Side-chain changes in a nanobody modelled against a cupin domain protein

The target is a cupin domain-containing protein from Betaproteobacteria. The site considered here is a surface of loops and short stretches of strand, and the binder is a nanobody of 125 residues. Every structure and outcome described below is computed, and none has been measured.

Target sequence: MKPLIAAAAMALSVLEPAGAAEPDLQITRAGTRAVNVAPAQTFTGNVTVEMLYTPVGTERASAGTVRFSPGARTAWHSHPLGQTLIVTAGIGRIQRWGGPVEEIRVGDVVHIPPNTKHWHGAAPDSAMTHIAITEALNGTTAEWMERVTDAQYGATPARSSLRPSPDASRSPPPNEMTAC

Starting nanobody sequence: QVQLQESGGGTVQPGGSLKLSCSAAPESTFSIYILGWFRQAPGQEREFVAGIFTYGSIGYYADSVKGRFTISRDNAMNAVYLQMNSVKAEDTAVYYCAAATGPFSVRKPEYYDYWGQGTQVTVSS

Here is the predicted structure of the unmutated complex.
């Protein structure tokens, strides 16, 4: 039998004390946060979420680390106040409705404008991890739509953001060691 | 599997007050991110009443109850209350507690994964 009752709920009627303490820093240590499976209704494949930052008081933003197994992805969806993704591991894919599939890599930052229908996830042969920063508008962070089909997911990524060859800056050849 | 248990329904006169309670006992392997109240009158669709993110303190309300109803939750989490003040005849309905495992919207019933059995509130003179 699982211990279902973890919290002894002592509901305190809190009277505002005179001279309330100054607010302090809140540090949530690495490795101590819960990791949850993402809802299957809005994701294809294996996806987990670890909430990093949650709003208090009048704050609106939250952040989470989202981990996609290879081939996993969101459904089509939008965010009423937009969303920012920061890729921290692996190789991902993203697509705005009506646009091409784009590849995203470690260090890329994706700004998804408000009310923009899109999806994102991992590449077919790589996992992908990103931080997502999202704001709530009147209690809504996302509007979920239809699943991304295998055909949509598998479209060839665009080449329009092709980076130049390795000649972005000149480096002198190394001449301290001749061999590998 | 989350079990939701509402309590506190009953009959109240117009202008009166009533407090609904709901407790949730989630499995330890997942988190509840949203707790909410919906209501359904006979022949009507289920409608949003109030909702709250479990990690926040801001309550969100349907326009029809704003200023009269207050949602709050227990700091031990997974328990939610609905304080109903200045009740009106149109507040008569079965009230449902609901819980969501995704933090997407407090307002849309399709985002809620678990639902209580409902508790009747009747506003009658």
């Amino acid at each position: 039998m699982k211990p279902l009752i973890a919290a002894a709920a002592m509901a305190l009627s809190v009277l505002e004390p005179a001279g309330a303490a100054e607010p302090d820093l809140q540090i949530t240590r690495a490795g101590t946060r819960a990791v949850n499976v993402a809802p299957a209704q809005t994701f294809t494949g294996n996806v987990t979420v670890e909430m990093l930052y949650t709003p208090v008081g009048t704050e609106r933003a939250s952040a989470g680390t989202v981990r996609f197994s290879p081939g996993a992805r969101t459904a089509w969806h939008s965010h009423p106040l937009g969303q920012t993704l920061i890729v921290t591991a692996g190789i991902g894919r993203i697509q705005r409705w009506g646009g091409p599939v784009e590849e995203i890599r470690v260090g890329d930052v994706v700004h998804i404008p408000p009310n923009t229908k899109h999806w994102h996830g991992a590449a077919p042969d790589s996992a992908m991890t990103h931080i997502a920063i999202t704001e709530a508008l009147n209690g809504t962070t996302a509007e979920w739509m239809e699943r991304v089909t295998d055909a949509q997911y598998g479209a060839t990524p665009a080449r329009s953001s092709l980076r130049p060859s390795p000649d972005a800056s000149r480096s002198p050849p190394p001449n301290e060691m001749t061999a590998c | 599997q989350v079990q939701l248990q509402e309590s506190g329904g009953g009959t109240v006169q117009p202008g009166g007050s009533l407090k609904l309670s709901c407790s949730a006992a989630p499995e330890s392997t997942f988190s509840i991110y949203i707790l909410g109240w919906f209501r359904q009158a006979p022949g009507q669709e289920r409608e949003f009443v109030a909702g709250i993110f479990t990690y926040g303190s801001i309550g969100y309300y349907a326009d029809s109850v704003k200023g009269r109803f207050t949602i709050s939750r227990d700091n031990a989490m997974n328990a939610v209350y609905l304080q109903m003040n200045s009740v009106k005849a149109e507040d008569t309905a079965v009230y449902y507690c609901a819980a969501a495992t995704g933090p997407f919207s407090v307002r849309k019933p399709e985002y809620y994964d678990y639902w209580g059995q409902g508790t009747q509130v009747t506003v009658s003179s």

Residues are numbered sequentially along each chain, without an antibody numbering scheme. In the starting model, the binder's CDR3 runs along the target from Asn138 to Trp144, CDR2 lies near target Thr54 to Gly57, and CDR1 reaches target Asn36. Each variant is made from the parent, meaning the best design so far, and is compared with it.

The first variant combines Phe53→Ser in CDR2 with Ser105→Leu in CDR3. Phe53 rests on target Gly139, while Ser105 lies against target Thr140 and hydrogen-bonds to it. Predicted binding under these changes is severely impaired, and no reliable pose emerges. The pair removes both an aromatic surface and a hydroxyl group from the same target loop, but this variant alone cannot apportion the damage.

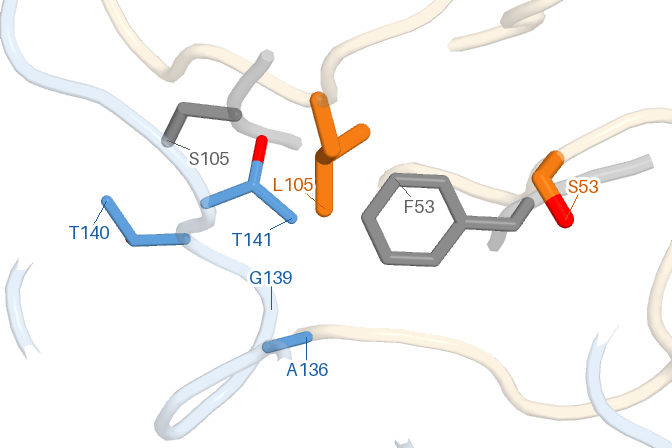
Ser105→Leu and Phe53→Ser near target Ala136, Gly139, Thr140 and Thr141, with old side chains in gray, new ones in orange and target residues in blue. Each close-up shows one of several predicted models, with close polar atoms joined by dashes; the text counts only contacts that most of the models share.

Phe104→Leu alters a CDR3 residue whose ring packs against target Pro39, Ala142 and Trp144 and whose backbone hydrogen-bonds with target Thr141 and Ala142. Set against the parent, this variant is a weaker predicted binder. The pose shifts, and leucine keeps the backbone bonds and the contact with Trp144 but no longer packs against Pro39 or Ala142. It is probably too small to span this hydrophobic patch.

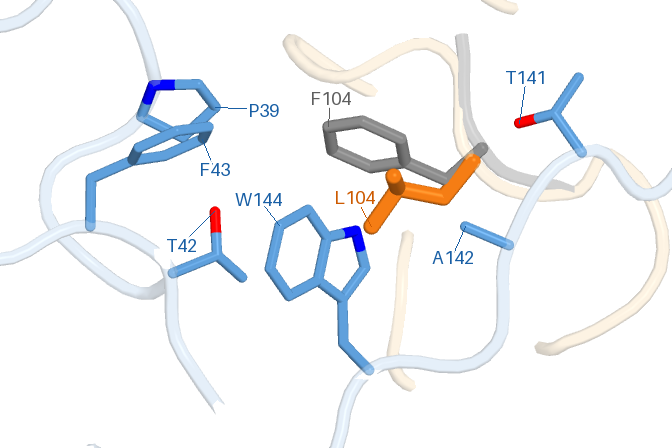
Phe104→Leu among target Pro39, Thr42, Phe43, Thr141, Ala142 and Trp144.

Ser105→Leu is next made alone, replacing the serine that bonds to target Thr140. There is reason to expect that it makes binding much weaker. Again the complex cannot be placed with confidence, so this change suffices for a loss like that of the first variant, and the effect of Phe53→Ser remains unknown. Leucine cannot form the side-chain hydrogen bond, and its bulk may push apart the closely paired backbones on either side.

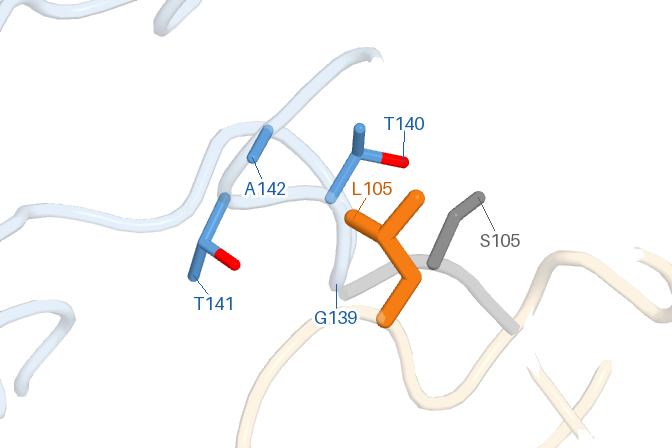
Ser105→Leu beside target Gly139, Thr140, Thr141 and Ala142.

Tyr60→His changes a CDR2 residue that covers target Asn138 and Gly139. The resulting binder is likely looser than the parent. Histidine retains only the Gly139 contact, although binder Phe53 now touches target Thr141. The smaller, more polar ring seems to cover the loop less well than tyrosine.

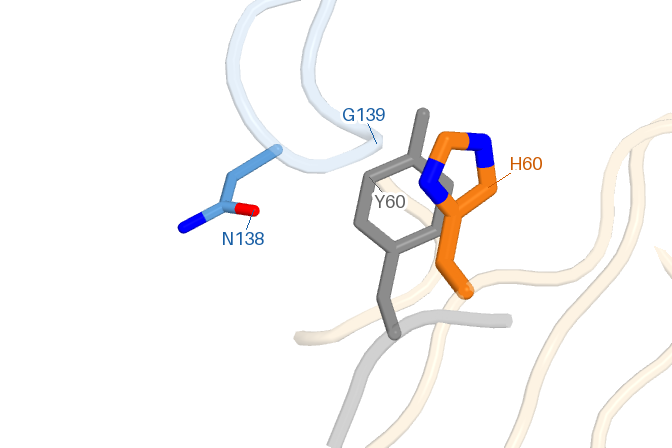
Tyr60→His next to target Asn138 and Gly139.

Tyr33→Leu and Tyr55→Trp are made together. Tyr33, in CDR1, hydrogen-bonds to target Asn36 and leans on target Met51, while Tyr55, in CDR2, packs against target Thr54 and Pro55. Modelled binding is impaired. In the altered pose, Leu33 has no consistent contact with the target and Trp55 touches only Thr54. Both positions lose contacts, so either change could be responsible.

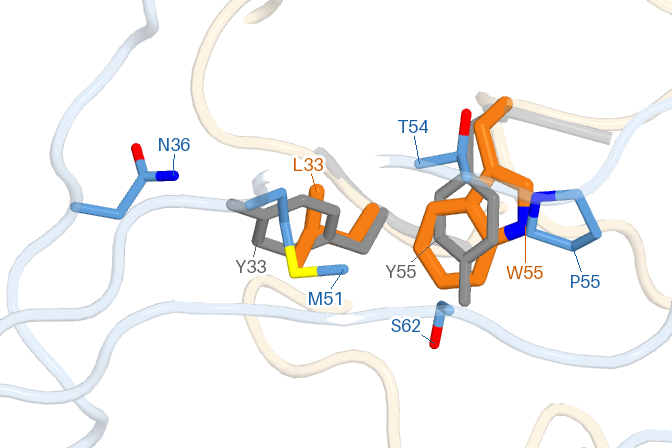
Tyr55→Trp and Tyr33→Leu with target Asn36, Met51, Thr54 and Pro55.

Glu27→Arg and Tyr60→Arg replace, respectively, a CDR1 glutamate that forms a salt bridge with target Lys2 and the tyrosine lying over target Asn138 and Gly139. This variant is predicted to be a far weaker binder than the parent, and its position on the target is uncertain. Charge reversal opposite a lysine could be costly, as could the loss of a flat ring over the loop, but the two effects are not separated.

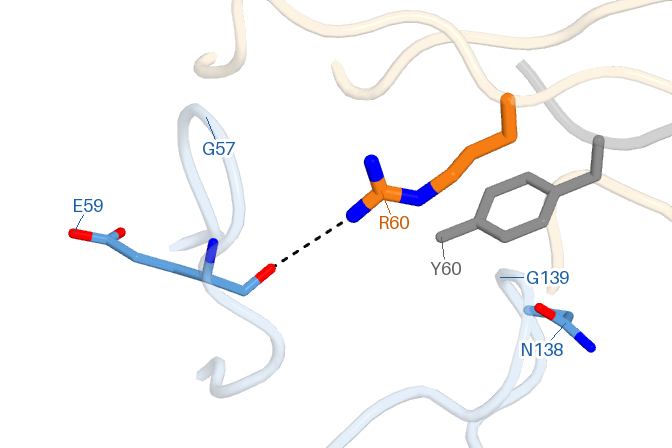
Tyr60→Arg near target Gly57, Glu59, Asn138 and Gly139.

Ser31→Gly and Gly56→Val affect CDR1 and CDR2. Ser31 hydrogen-bonds to target Asn36, and Gly56 only grazes target Pro55. The pair is expected to weaken binding. As the binder moves, Val56 settles against Pro55, the backbones of binder Gly31 and Thr101 bond to Asn36, and binder Phe30 meets target Ala34, while binder Tyr33 loses its bond to Asn36. These contacts do not readily explain the decline, though exchanging glycines may alter the shapes that the loops prefer.

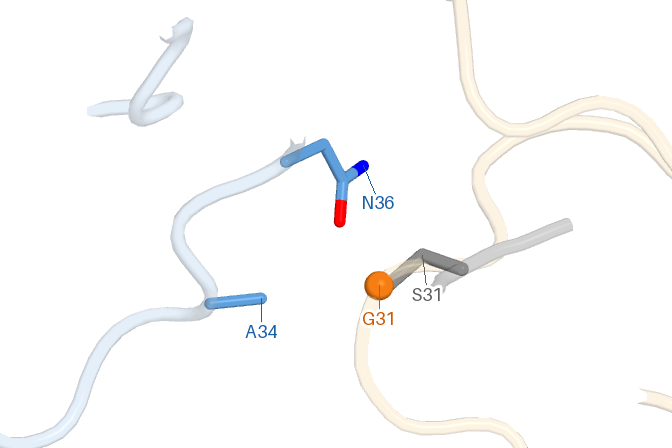
Ser31→Gly beside target Ala34 and Asn36.

Val106→Trp and Tyr111→Pro both lie in CDR3. Val106 packs on target Gly139 and pairs with its backbone, while Tyr111 lies against target Trp144 and hydrogen-bonds to its backbone. The binder is likely far looser than the parent, and the model finds no dependable arrangement. Tryptophan may crowd the close approach to Gly139, and proline lacks both the aromatic ring and the hydroxyl of tyrosine. Either might suffice.

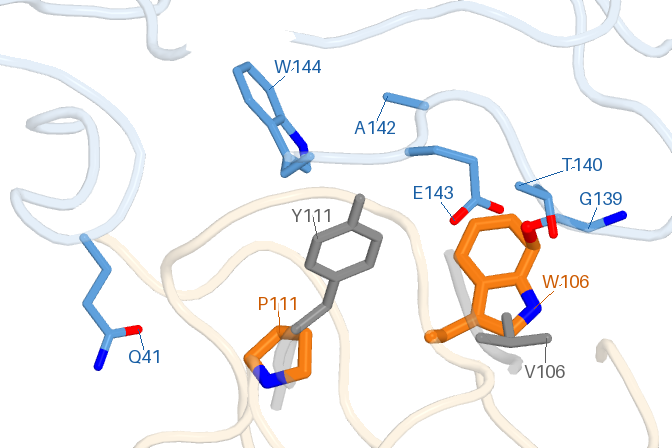
Val106→Trp and Tyr111→Pro along target Gly139, Thr140, Ala142, Glu143 and Trp144.

Phe104→Trp with Ser105→Ile changes the ring that sits against target Pro39, Ala142 and Trp144, together with the serine bonded to target Thr140. Computed binding is greatly impaired, with no trustworthy pose. Isoleucine, like leucine, puts a larger nonpolar group in place of the serine, which makes it the likelier cause. The variant therefore says little about tryptophan at 104.

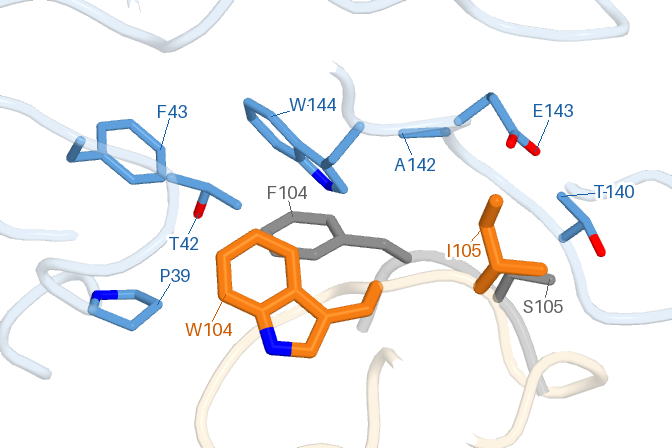
Phe104→Trp and Ser105→Ile with target Pro39, Phe43, Thr140, Ala142 and Trp144.

Tyr55→Arg with Phe104→Trp replaces the tyrosine on target Thr54 and Pro55 and the phenylalanine on target Pro39, Ala142 and Trp144. Set against the parent, this variant is a far stronger predicted binder, and both changes are carried forward. Trp104 keeps the packing and backbone bonds of phenylalanine, which supports the suspicion of isoleucine in the previous variant. Arg55 hydrogen-bonds to target Gln26, packs on target Val56 and pairs through its backbone with target Gly57.

The pose adjusts around these contacts. Binder Gly56 forms a backbone bond with target Pro55, binder Phe53 packs on that proline, and binder Tyr33 gains target Thr54 while releasing Asn36. A long hydrogen-bond donor may help seat CDR2 along the target loop, and a larger ring may better fill the hydrophobic patch, but the gain can be credited only to the pair.

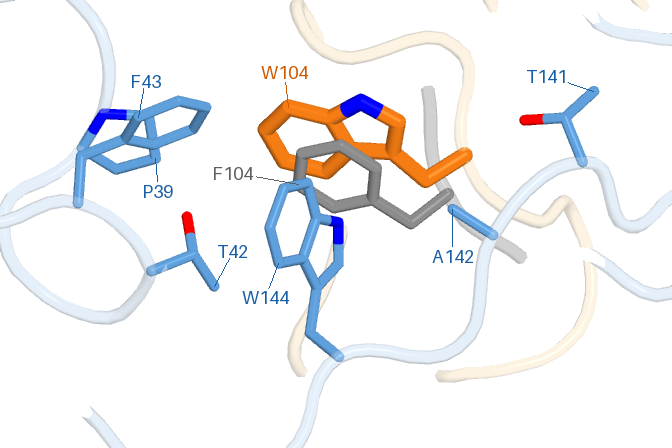
Phe104→Trp among target Pro39, Thr42, Phe43, Thr141, Ala142 and Trp144.

Arg55→Met and Trp104→Val revisit both positions in the new parent, where arginine reaches target Gln26, Val56 and Gly57 and tryptophan covers target Pro39, Ala142 and Trp144. There is reason to expect much weaker binding, and no pose is well supported. Methionine lacks arginine's hydrogen-bond donors, and valine is even smaller than the leucine tried earlier at 104. Both plausibly contribute.

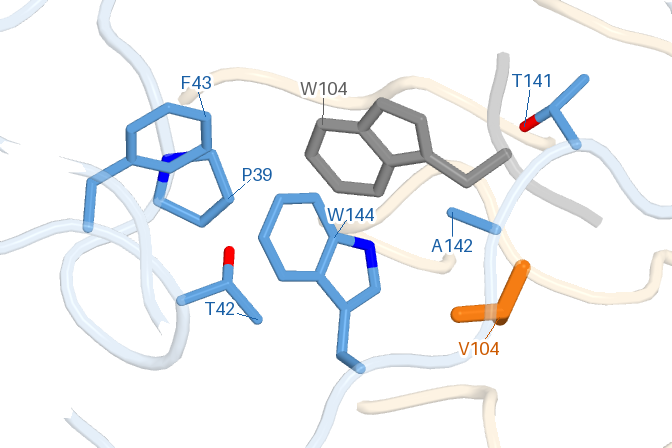
Trp104→Val facing target Pro39, Thr42, Phe43, Ala142 and Trp144.

Ser57→Gly is paired with Val106→Leu. Binder Ser57 lies against target Gly57 and bonds to its backbone through both main chain and hydroxyl, while binder Val106 pairs with target Gly139. The variant is likely far looser than the parent. Leu106 keeps the contacts of valine, but the new glycine scarcely reaches the target, and the pose changes. Binder Arg55 and Gly56 lose their backbone bonds to target Gly57 and Pro55, and binder Phe53 leaves target Ala136. New contacts from binder Arg55 to target Thr54 and from binder Ser31 to target Asn36 evidently do not compensate. The pattern suggests that a flexible glycine loosens CDR2, although a role for leucine cannot be excluded.

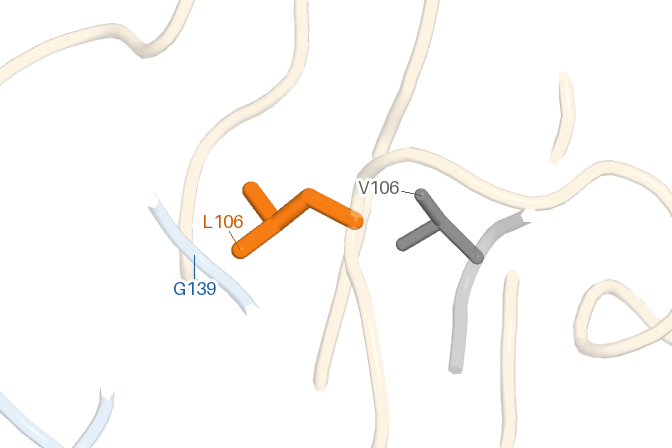
Val106→Leu beside target Gly139.

Arg55→Gln alone replaces the residue that bonds to target Gln26 and Gly57 and packs on target Val56. Predicted binding is impaired. Glutamine touches only target Thr54, and binder Phe53 loses its contact with target Pro55. Polarity alone thus seems insufficient here, and the reach of arginine, or perhaps its charge, appears to matter.

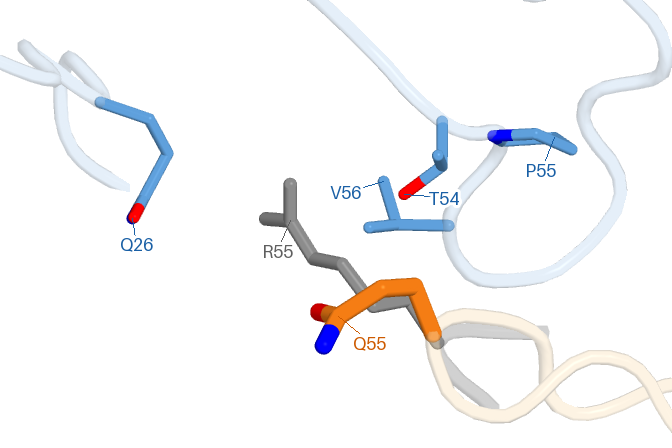
Arg55→Gln near target Gln26, Thr54, Pro55 and Val56.

Tyr33→Arg replaces a ring that in this parent packs against target Met51 and Thr54. The variant is modelled as a weaker binder than the parent. Arginine retains Met51 but not Thr54. A broad aromatic face probably suits this uncharged surface better than a flexible, charged chain, a reading consistent with the earlier loss of contact by leucine.

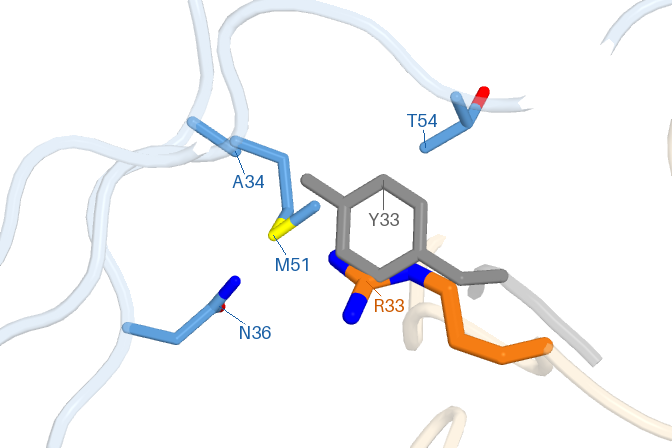
Tyr33→Arg with target Ala34, Asn36, Met51 and Thr54.

Gly102→Met adds a side chain at a CDR3 position that has no persistent contact with the target. This change is expected to make binding stronger, and it is carried forward. Methionine packs against target Pro39 and Val49, and with a shift of pose binder Trp104 also reaches target Thr42. The flexible nonpolar chain probably buries hydrophobic surface that glycine left uncovered, extending the patch occupied by the tryptophan.

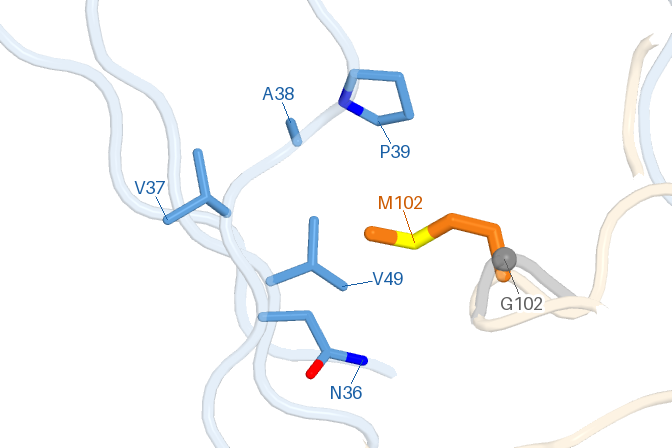
Gly102→Met near target Asn36, Val37, Ala38, Pro39 and Val49.

Thr101→Glu alters the neighbouring CDR3 residue, whose backbone hydrogen-bonds to target Asn36. The binder is likely on par with the parent, which is retained. Glutamate keeps that bond and also lies against Asn36, and as the pose moves, binder Phe30 meets target Ala34 and the backbone of binder Ser31 bonds to Asn36. The added contacts bring no evident gain. The position may tolerate the change because its original bond comes from the main chain.

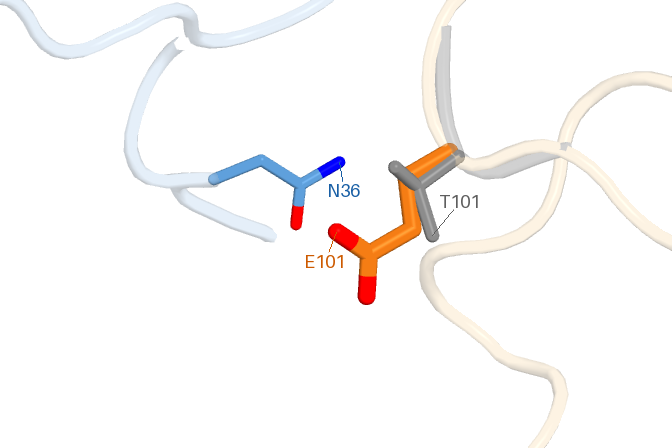
Thr101→Glu beside target Asn36.

Ser57→Glu replaces the binder serine that packs on target Gly57 and bonds to it through main chain and hydroxyl. Predicted binding is preserved, and the parent stays unchanged. Glutamate maintains the packing and backbone pairing, although the hydroxyl bond disappears, as does a bond from binder Arg107 to target Asn138. The hydroxyl therefore seems dispensable. If glycine was at fault earlier, a more likely reason is its failure to hold the backbone against the target.

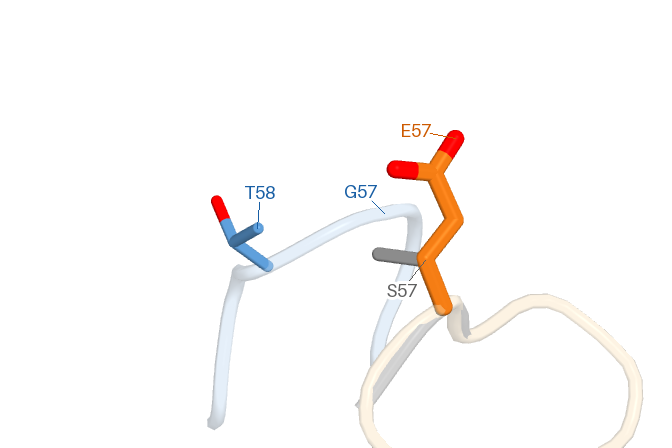
Ser57→Glu next to target Gly57 and Thr58.

The best design overall carries Tyr55→Arg, Gly102→Met and Phe104→Trp. It is predicted to bind far better than the starting nanobody, and its interface is modelled with confidence.

Final nanobody sequence: QVQLQESGGGTVQPGGSLKLSCSAAPESTFSIYILGWFRQAPGQEREFVAGIFTRGSIGYYADSVKGRFTISRDNAMNAVYLQMNSVKAEDTAVYYCAAATMPWSVRKPEYYDYWGQGTQVTVSS

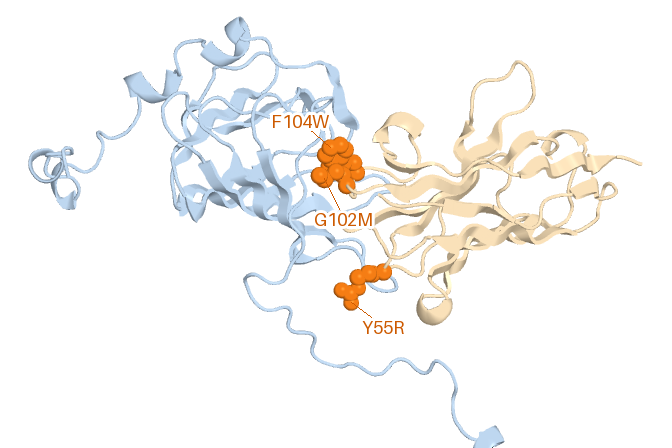
The whole final complex, with the target in pale blue, the binder in pale orange and the side chains that differ from the start as orange spheres.

Against this target, the predictions favor a CDR3 whose backbone pairs with target Gly139, Thr141 and Ala142. It is best served by a large aromatic residue at binder position 104, against target Pro39, Thr42, Phe43 and Trp144, a flexible hydrophobic residue at 102, reaching target Val49, and a small polar serine at 105, facing target Thr140. The favored design also retains Val106, Arg107 and Tyr111, along with the salt bridge from its Lys108 to target Glu143, although none of these is tested alone.

In CDR2, the predictions favor a long hydrogen-bond donor, arginine, at 55 to reach target Gln26, with the adjoining backbone paired to target Pro55 and Gly57. Tyrosine is preferred at binder position 33, over target Met51 and Thr54, and at 60, over target Asn138 and Gly139. Binder positions 57 and 101 accept glutamate without predicted gain. The models argue against bulky nonpolar residues at 105, smaller aliphatic residues at 104, replacement of the tyrosines at 33 and 60 and, less certainly, glycine at 57.